# Substitutions in a minibinder against a Microgenomates PIN domain-containing protein

The target was a PIN domain-containing protein from the Microgenomates group.

Target sequence: MKSYLIDASIVLKSILNEDASVSEKFQELLKKVVSGKTQISSQKFLITEVANGIRYGEKDKTAGTQYLKVFLELPIKYLTLSKNLHKIILEASYDIGTTVYDTSYHILAKAQGAIFLTCDENYYKKAKDIGDIELVK

Starting binder: MSRLQRLMIANLREARRVRDPAQQAKELYYHFLNAAFLILRFPEFREEAMELLDEVKAAVERGERVSERLVEKLIRLVERAAEAEERRARQ

In silico complex, binder last:
């Protein structure tokens, strides 16, 4: 069963209606999860990042809190980062010139045998050669 | 109607026909959750959207088939939100 790990970029582009193509691809991915053909995972920090993106991308408190409520019900498996994985994340972050925050999603995906899905073109350009990553556009 | 809007409605219609009651409820729930991001942009639909989400979630928790009447409400709300989005786009 193919497995994917997501960061906040794909979620926020979908929630905040920033890119119809990304929204369509996220919806197709969720359909595969619901039918049991694939799995979506991420780290628990995704929730904080999505909440922050909603806070700055949506002015209406009622809408923003409802977006988060709906997001929290999505069928995403949340994982924790081990101490050893943090060491690997830091090393990779130095090697490819990326933030620890962004790199943590990618390294977690690799550790799970998953493909990291991101809309972050800048991260993708720097990290594509280490593999297990797909850019969503 | 946009491709995304058509996809949302098609996914609900497909989920409606799933034979297993518990799986049918689950698929309707998750497809409606995803459509809710469109609906919740419009204040006039927010209360109804959250109420319908609660009703479908209750069916999921009980492993029961979502009634045809409730399915019709889900699809119709997505259609109303899609119409509202198209009107906003023309302004």
């Amino acid at each position: 069963m193919k497995s994917y790990l997501i960061d906040a970029s794909i979620v926020l582009k979908s929630i905040l209606n920033e890119d119809a193509s990304v929204s369509e691809k996220f919806q197709e991915l969720l359909k595969k999860v619901v039918s049991g053909k694939t799995q979506i995972s991420s780290q628990k920090f995704l929730i904080t990042e999505v909440a922050n993106g909603i806070r700055y991308g949506e002015k209406d408190k009622t809408a923003g809190t409802q977006y988060l409520k709906v997001f929290l019900e999505l069928p995403i498996k949340y994982l924790t980062l081990s101490k050893n994985l943090h060491k690997i994340i830091l090393e990779a972050s130095y090697d490819i010139g990326t933030t620890v925050y962004d790199t943590s999603y990618h390294i977690l995906a690799k550790a799970q045998g998953a493909i990291f899905l991101t809309c972050d073109e800048n991260y993708y350009k720097k990290a594509k050669d280490i593999g297990d990553i797909e850019l969503v556009k | 109607m946009s491709r995304l809007q058509r996809l949302m409605i098609a996914n609900l219609r497909e989920a409606r026909r799933v034979r297993d009651p518990a799986q049918q409820a689950k698929e309707l729930y998750y497809h409606f959750l995803n459509a809710a991001f469109l609906i919740l942009r419009f204040p006039e639909f927010r209360e109804e959207a959250m109420e319908l989400l609660d009703e479908v979630k209750a069916a999921v928790e009980r492993g029961e088939r979502v009634s045809e009447r409730l399915v019709e409400k889900l699809i119709r709300l997505v259609e109303r939100a899609a119409e509202a989005e198209e009107r906003r786009a023309r302004q």

All structures and changes in binding described here were predicted by computation, not measured.

## Leu33→Ile, Leu40→Val and Leu53→Val

I'd call this candidate a heavy loser in predicted binding against its parent, the best design so far, which it did not replace. On the binder's second helix, Ile33 traded target Val70 for Leu74, and the shorter Val40 lost target Gln66. Val53 made no steady contact, and the salt bridge from binder Arg46 to target Asp60 disappeared. No single substitution could be blamed.

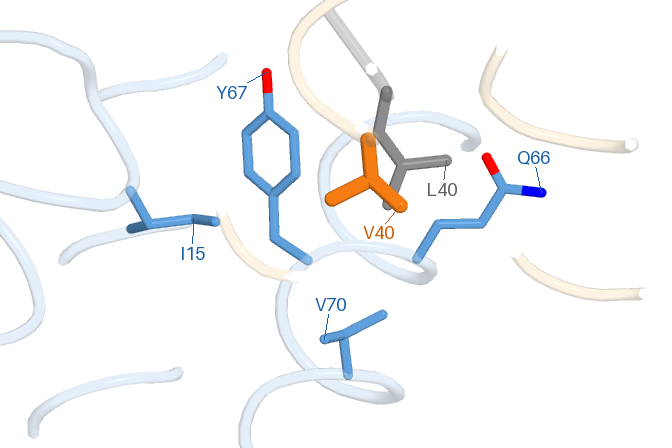
Leu40→Val near target Gln66, Tyr67 and Val70, with the old side chain gray, the new one orange and target residues blue. These views use one predicted model apiece and draw its polar contacts as dashes; some don't hold up in repeat predictions, and the text doesn't count them.

## His31→Glu

Taken alone, this variant may well bind far less tightly than the parent, the prediction suggested. Glu31 turned a contact with target Lys31 into a salt bridge, but binder Gln23 lost its hydrogen bond to the target's Val34 backbone, and binder Phe37 left target Tyr67. The new charge pair apparently did not repay those losses.

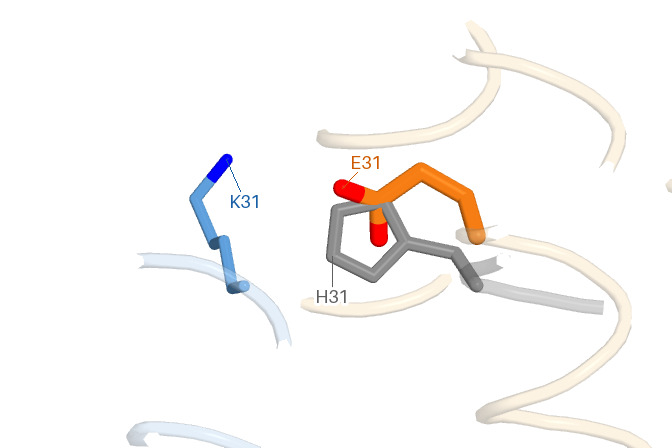
His31→Glu beside target Lys31.

## Tyr30→Glu, Leu33→Gln and Phe37→Met

With these substitutions, the binder was expected to bind much less tightly, and no reliable bound arrangement emerged. The original second-helix residues had covered a largely hydrophobic target surface, including Ile15, Val34, Val70 and Pro75. Bringing polar groups to it while removing aromatic rings plausibly undermined the fit.

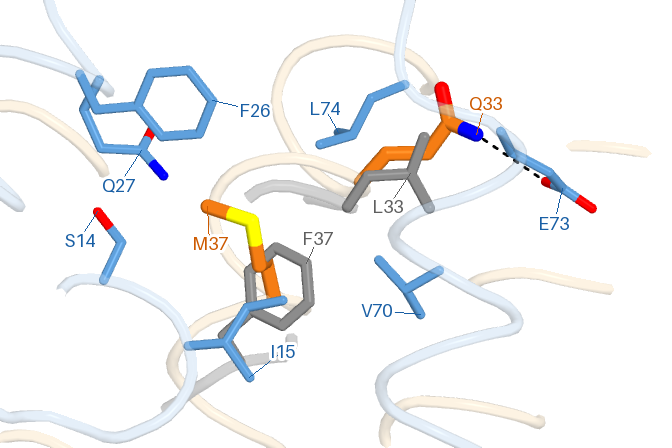
Phe37→Met and Leu33→Gln near target Ile15, Phe26, Val70 and Glu73.

## Glu27→Leu and Glu85→Lys

This pair appeared to impair predicted binding. Leu27 rested against target Val34, as the glutamate had. Lys85, on the fourth helix, gave up a hydrogen bond to target Asn17 and found no steady partner, a possible but unisolated cause.

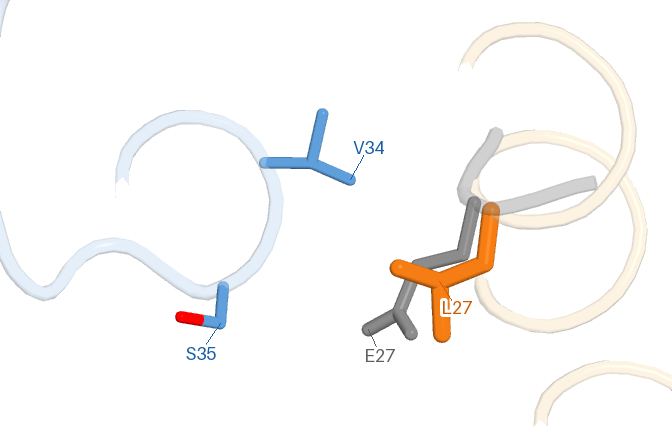
Glu27→Leu beside target Val34 and Ser35.

## Arg3→Phe

The predicted affinity conferred by Arg3→Phe trailed the parent's by a wide margin. Phe3, on the first helix, still touched target Glu24 but could not reproduce the arginine's salt bridge, suggesting that the charge mattered.

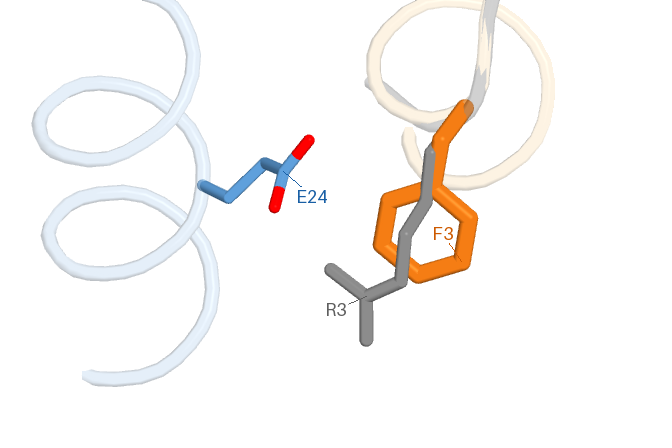
Arg3→Phe beside target Glu24.

## Arg46→Leu

As a result of Arg46→Leu, computed affinity fell sharply. From the third helix, arginine had stretched along target Ala63 and Gln66 to form a salt bridge with Asp60. Leucine kept only Gln66, probably because it lacked both the reach and the charge.

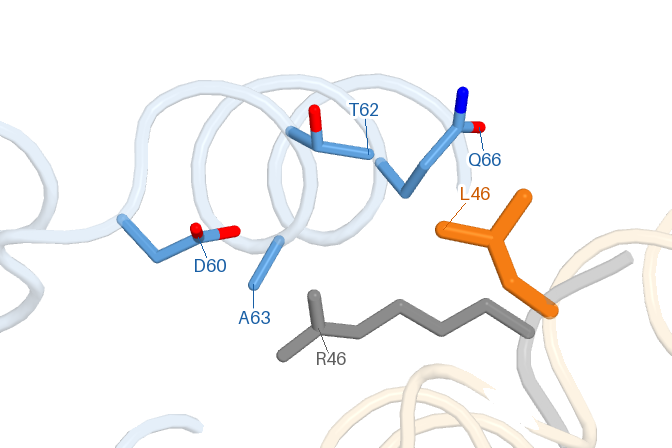
Arg46→Leu near target Asp60, Ala63 and Gln66.

## Asn11→Ile, Glu14→Lys and Leu40→Thr

I'd call this combination a severe predicted loss, and its placement on the target was uncertain. Binder Asn11 and Glu14 had held target Lys31 by a hydrogen bond and a salt bridge. Isoleucine's side chain cannot hydrogen-bond, and lysine could repel that partner. Thr40 also offered less nonpolar surface to target Tyr67.

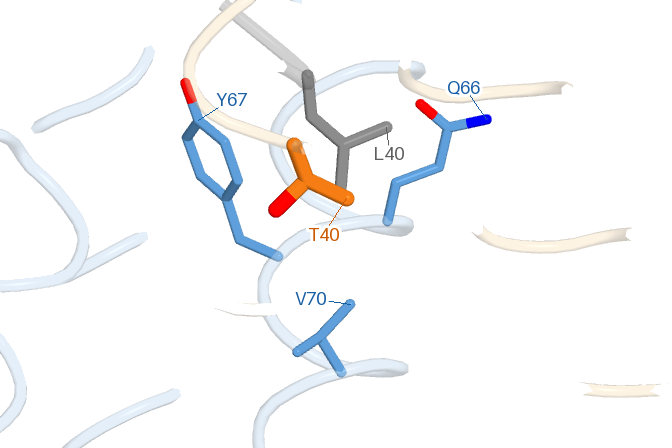
Leu40→Thr near target Gln66, Tyr67 and Val70.

## His31→Tyr and Phe37→Ser

This variant was predicted to bind about as tightly as the parent, which was retained. Tyr31 still lay against target Lys31. Ser37 kept target Ile15 but surrendered Tyr67, Val70, Phe71 and Leu74. New hydrogen bonds, from the binder's Ser37 backbone to target Asn17 and from binder Asn34 to target Gln27, may have compensated.

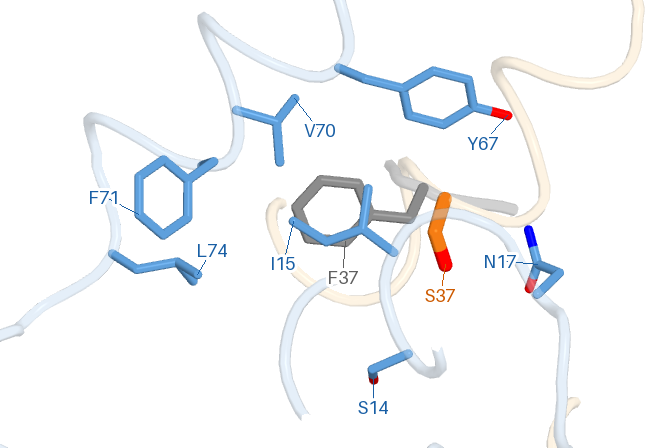
Phe37→Ser near target Ile15, Asn17, Tyr67 and Phe71.

## Tyr30→Met, Asn34→Thr and Leu53→Trp

With these changes, binding was expected to be far weaker. Met30 and Thr34 preserved their predecessors' contacts, Thr34 added a hydrogen bond to target Gln27, and Trp53 reached target Lys69, Val70 and Glu73. However, binder Gln23 lost its hydrogen bond and binder Arg46 left target Gln66. The added bulk may have disturbed the fit.

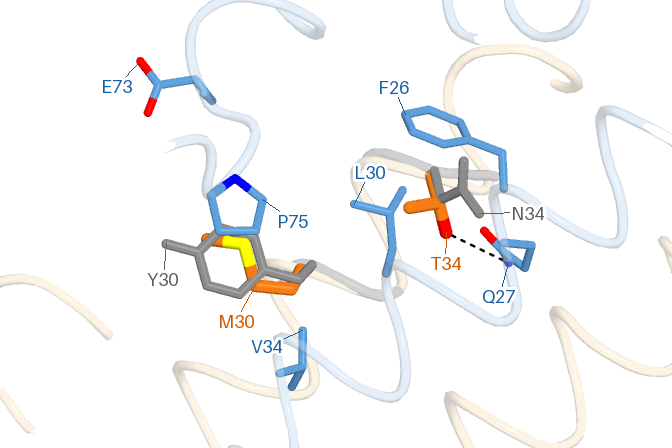
Tyr30→Met and Asn34→Thr near target Gln27, Leu30, Val34 and Pro75.

## Met8→Trp

Met8→Trp appeared to damage predicted binding badly. The first-helix methionine had only grazed target Gln27, whereas tryptophan leaned against it and formed a hydrogen bond. These contacts did not explain the decline.

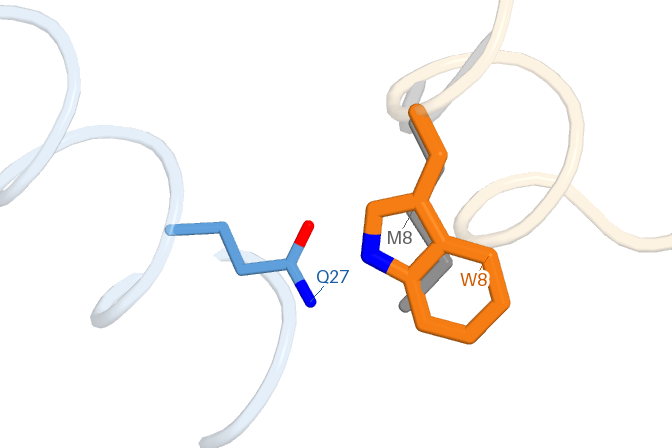
Met8→Trp beside target Gln27.

## Arg41→Gln

The modelled affinity conferred by Arg41→Gln exceeded the parent's, making this candidate the new parent. Gln41, on the second helix, stayed against target Asn17 without the arginine's hydrogen bond. The binder's Phe37 backbone bonded to Asn17 instead, and binder Met50 reached target Val70. The smaller, neutral side chain perhaps let the helix settle better.

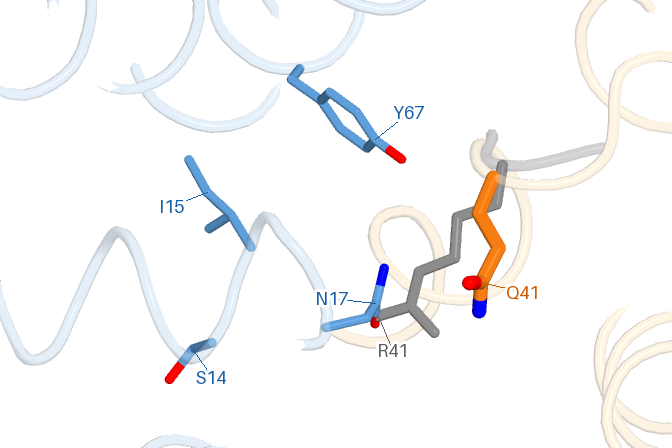
Arg41→Gln near target Ile15, Asn17 and Tyr67.

## Tyr30→Gln and Lys57→Asn

As a result of this pair, predicted affinity dropped steeply. Gln30 still met target Val34 and Pro75, though with a polar group in place of a broad ring. Asn57, on the third helix, lost the salt bridge to target Glu73, and binder Phe37 slipped off target Phe71. Either substitution could have been responsible.

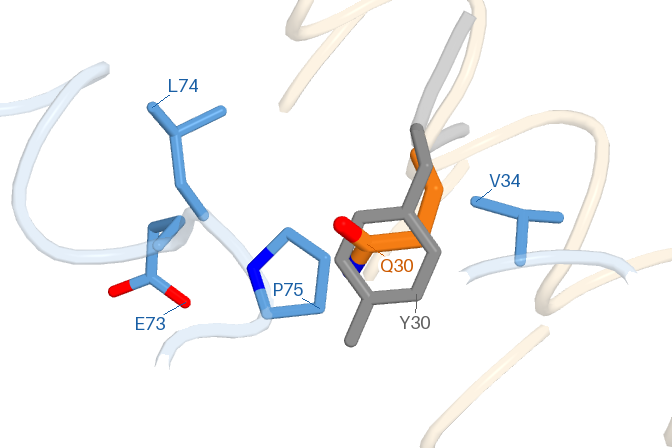
Tyr30→Gln near target Val34, Glu73 and Pro75.

## Leu4→Arg and Phe37→Leu

I'd call this pair a major setback for predicted binding. Arg4 reached target Gln27 but lost a backbone hydrogen bond to Glu24. Leu37 gained target Phe26 while losing Tyr67, Phe71, Leu74 and the backbone bond to Asn17. Binder Gln41 gained a hydrogen bond and Gln23 lost one. Since serine had been tolerated at 37 in another combination, losing the ring was not a sufficient explanation.

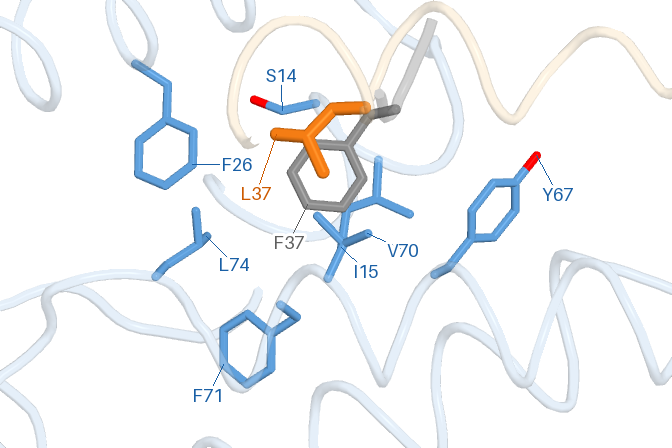
Phe37→Leu near target Ile15, Phe26, Tyr67 and Phe71.

## Leu7→Phe and Arg46→Asn

This variant may well bind less tightly than the parent, according to the prediction. Phe7 extended its first-helix contact from target Gln27 to Glu28 and Lys31. Asn46 hydrogen-bonded to target Gln66 but, like leucine earlier, lost Asp60 and Ala63, again suggesting a need for a long, positive side chain.

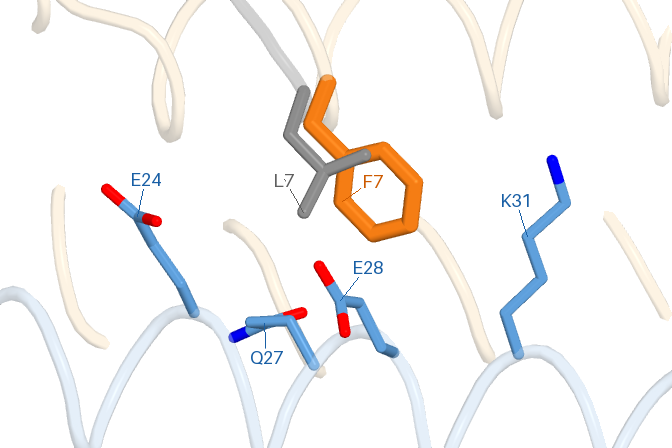
Leu7→Phe near target Gln27, Glu28 and Lys31.

## Asn34→Phe and Leu38→Tyr

With these second-helix substitutions, the binder was expected to bind more tightly, and it became the parent. Phe34 gave up a hydrogen bond to target Gln27 but spread across Ser23, Phe26, Gln27 and Leu30, while binder Asn11 took up bonding to Gln27. Tyr38, like the leucine, only brushed target Asn17. The ring at 34 was the likelier contributor, although it was never tested alone.

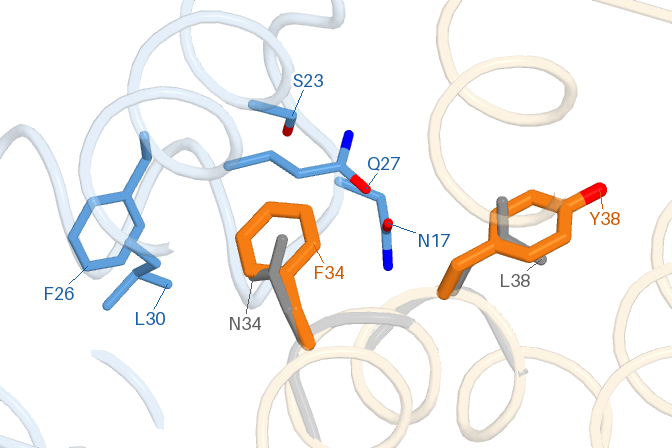
Asn34→Phe and Leu38→Tyr near target Asn17, Phe26, Gln27 and Leu30.

## Leu7→Gln, Arg19→Glu and Leu53→Ile

This trio appeared to improve predicted binding and was carried forward as the parent. Position 7 shifted from target Glu24 to Gln27, polar surroundings that could suit glutamine, while binder Asn11 lost its bond to Gln27. Loop residue 19 had no steady target contact before or after, and position 53 still only skimmed target Val70. The contacts left the gain largely unexplained.

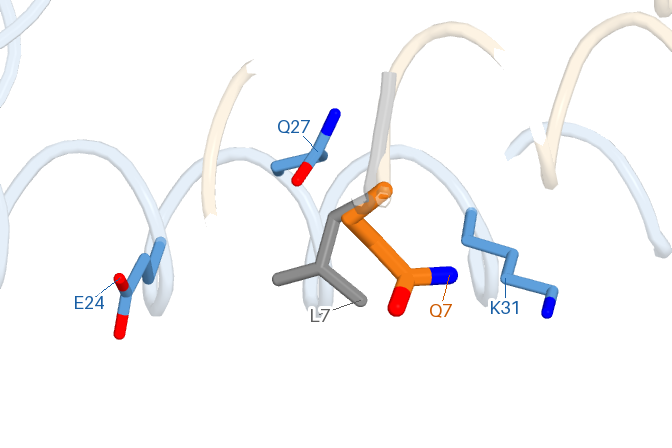
Leu7→Gln near target Glu24, Gln27 and Lys31.

## Leu4→Tyr and Ala36→Leu

The computed affinity conferred by this pair trailed the parent's. Tyr4 added target Gln27 to its contacts, and Leu36 stayed against target Val70. However, binder Phe34 lost target Ser23 and binder Met50 lost Val70, suggesting that the larger side chains displaced existing contacts.

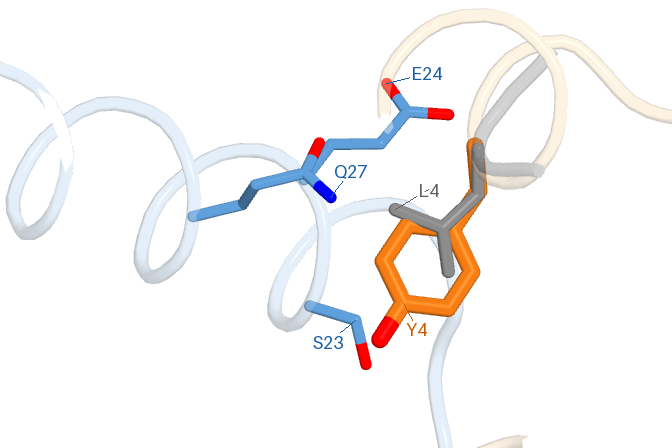
Leu4→Tyr near target Ser23, Glu24 and Gln27.

## Leu40→Lys

As a result of Leu40→Lys, predicted affinity decreased. Lysine kept target Gln66 and Tyr67 but brought a charge that formed no salt bridge, a possible cost. Binder Gln7 and Ala36 lost their contacts, and new hydrogen bonds to target Gln27 apparently did not compensate.

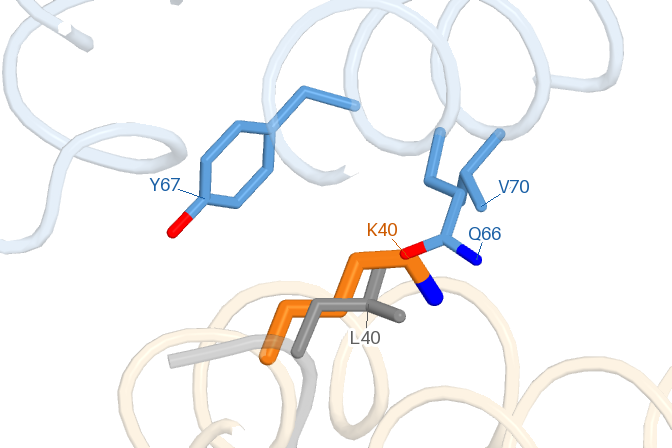
Leu40→Lys near target Gln66, Tyr67 and Val70.

## The resulting design

The best design carried Leu7→Gln, Arg19→Glu, Asn34→Phe, Leu38→Tyr, Arg41→Gln and Leu53→Ile. It was predicted to bind far more tightly than the starting binder, with a confidently modelled interface.

Final binder: MSRLQRQMIANLREARRVEDPAQQAKELYYHFLFAAFYILQFPEFREEAMELIDEVKAAVERGERVSERLVEKLIRLVERAAEAEERRARQ

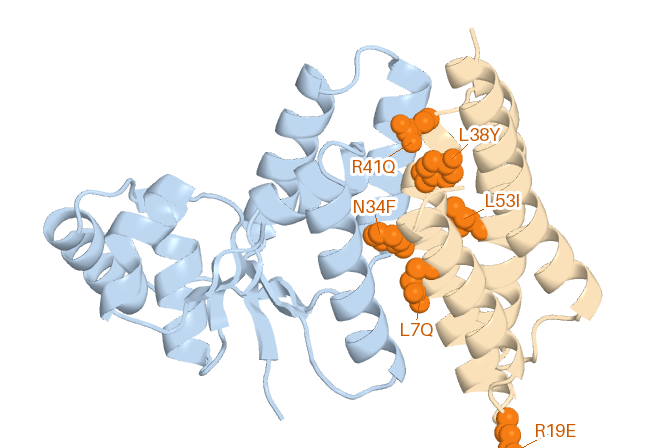
The final complex, with the target pale blue, the binder pale orange and side chains that differ from the start as orange spheres.

## What this target wants from a binder

The predictions favored a largely hydrophobic face on the binder's second helix: Tyr30 over target Val34 and Pro75, Leu33 against Val70 and Leu74, Phe34 over Phe26 and Leu30, and Leu40 against Tyr67. Binder Phe37 covered target Ile15, Tyr67 and Phe71, although serine was tolerated there alongside Tyr31. Beside target Asn17, glutamine was preferred to arginine at binder position 41.

Around that face, the predictions favored complementary charges. Single substitutions supported binder Arg3 opposite target Glu24 and binder Arg46 opposite target Asp60. Binder Glu14 with target Lys31, and binder Lys57 with target Glu73, were tested only in combinations. The hydrogen bond from binder Gln23 to the target's Val34 backbone also looked worth preserving, since several much weaker candidates lacked it.

The predictions argued against glutamate at binder position 31, lysine at 40, tryptophan at 8 and, less conclusively, polar residues at 30 or added bulk at 4 and 36. A new contact was often no gain when established ones were lost elsewhere.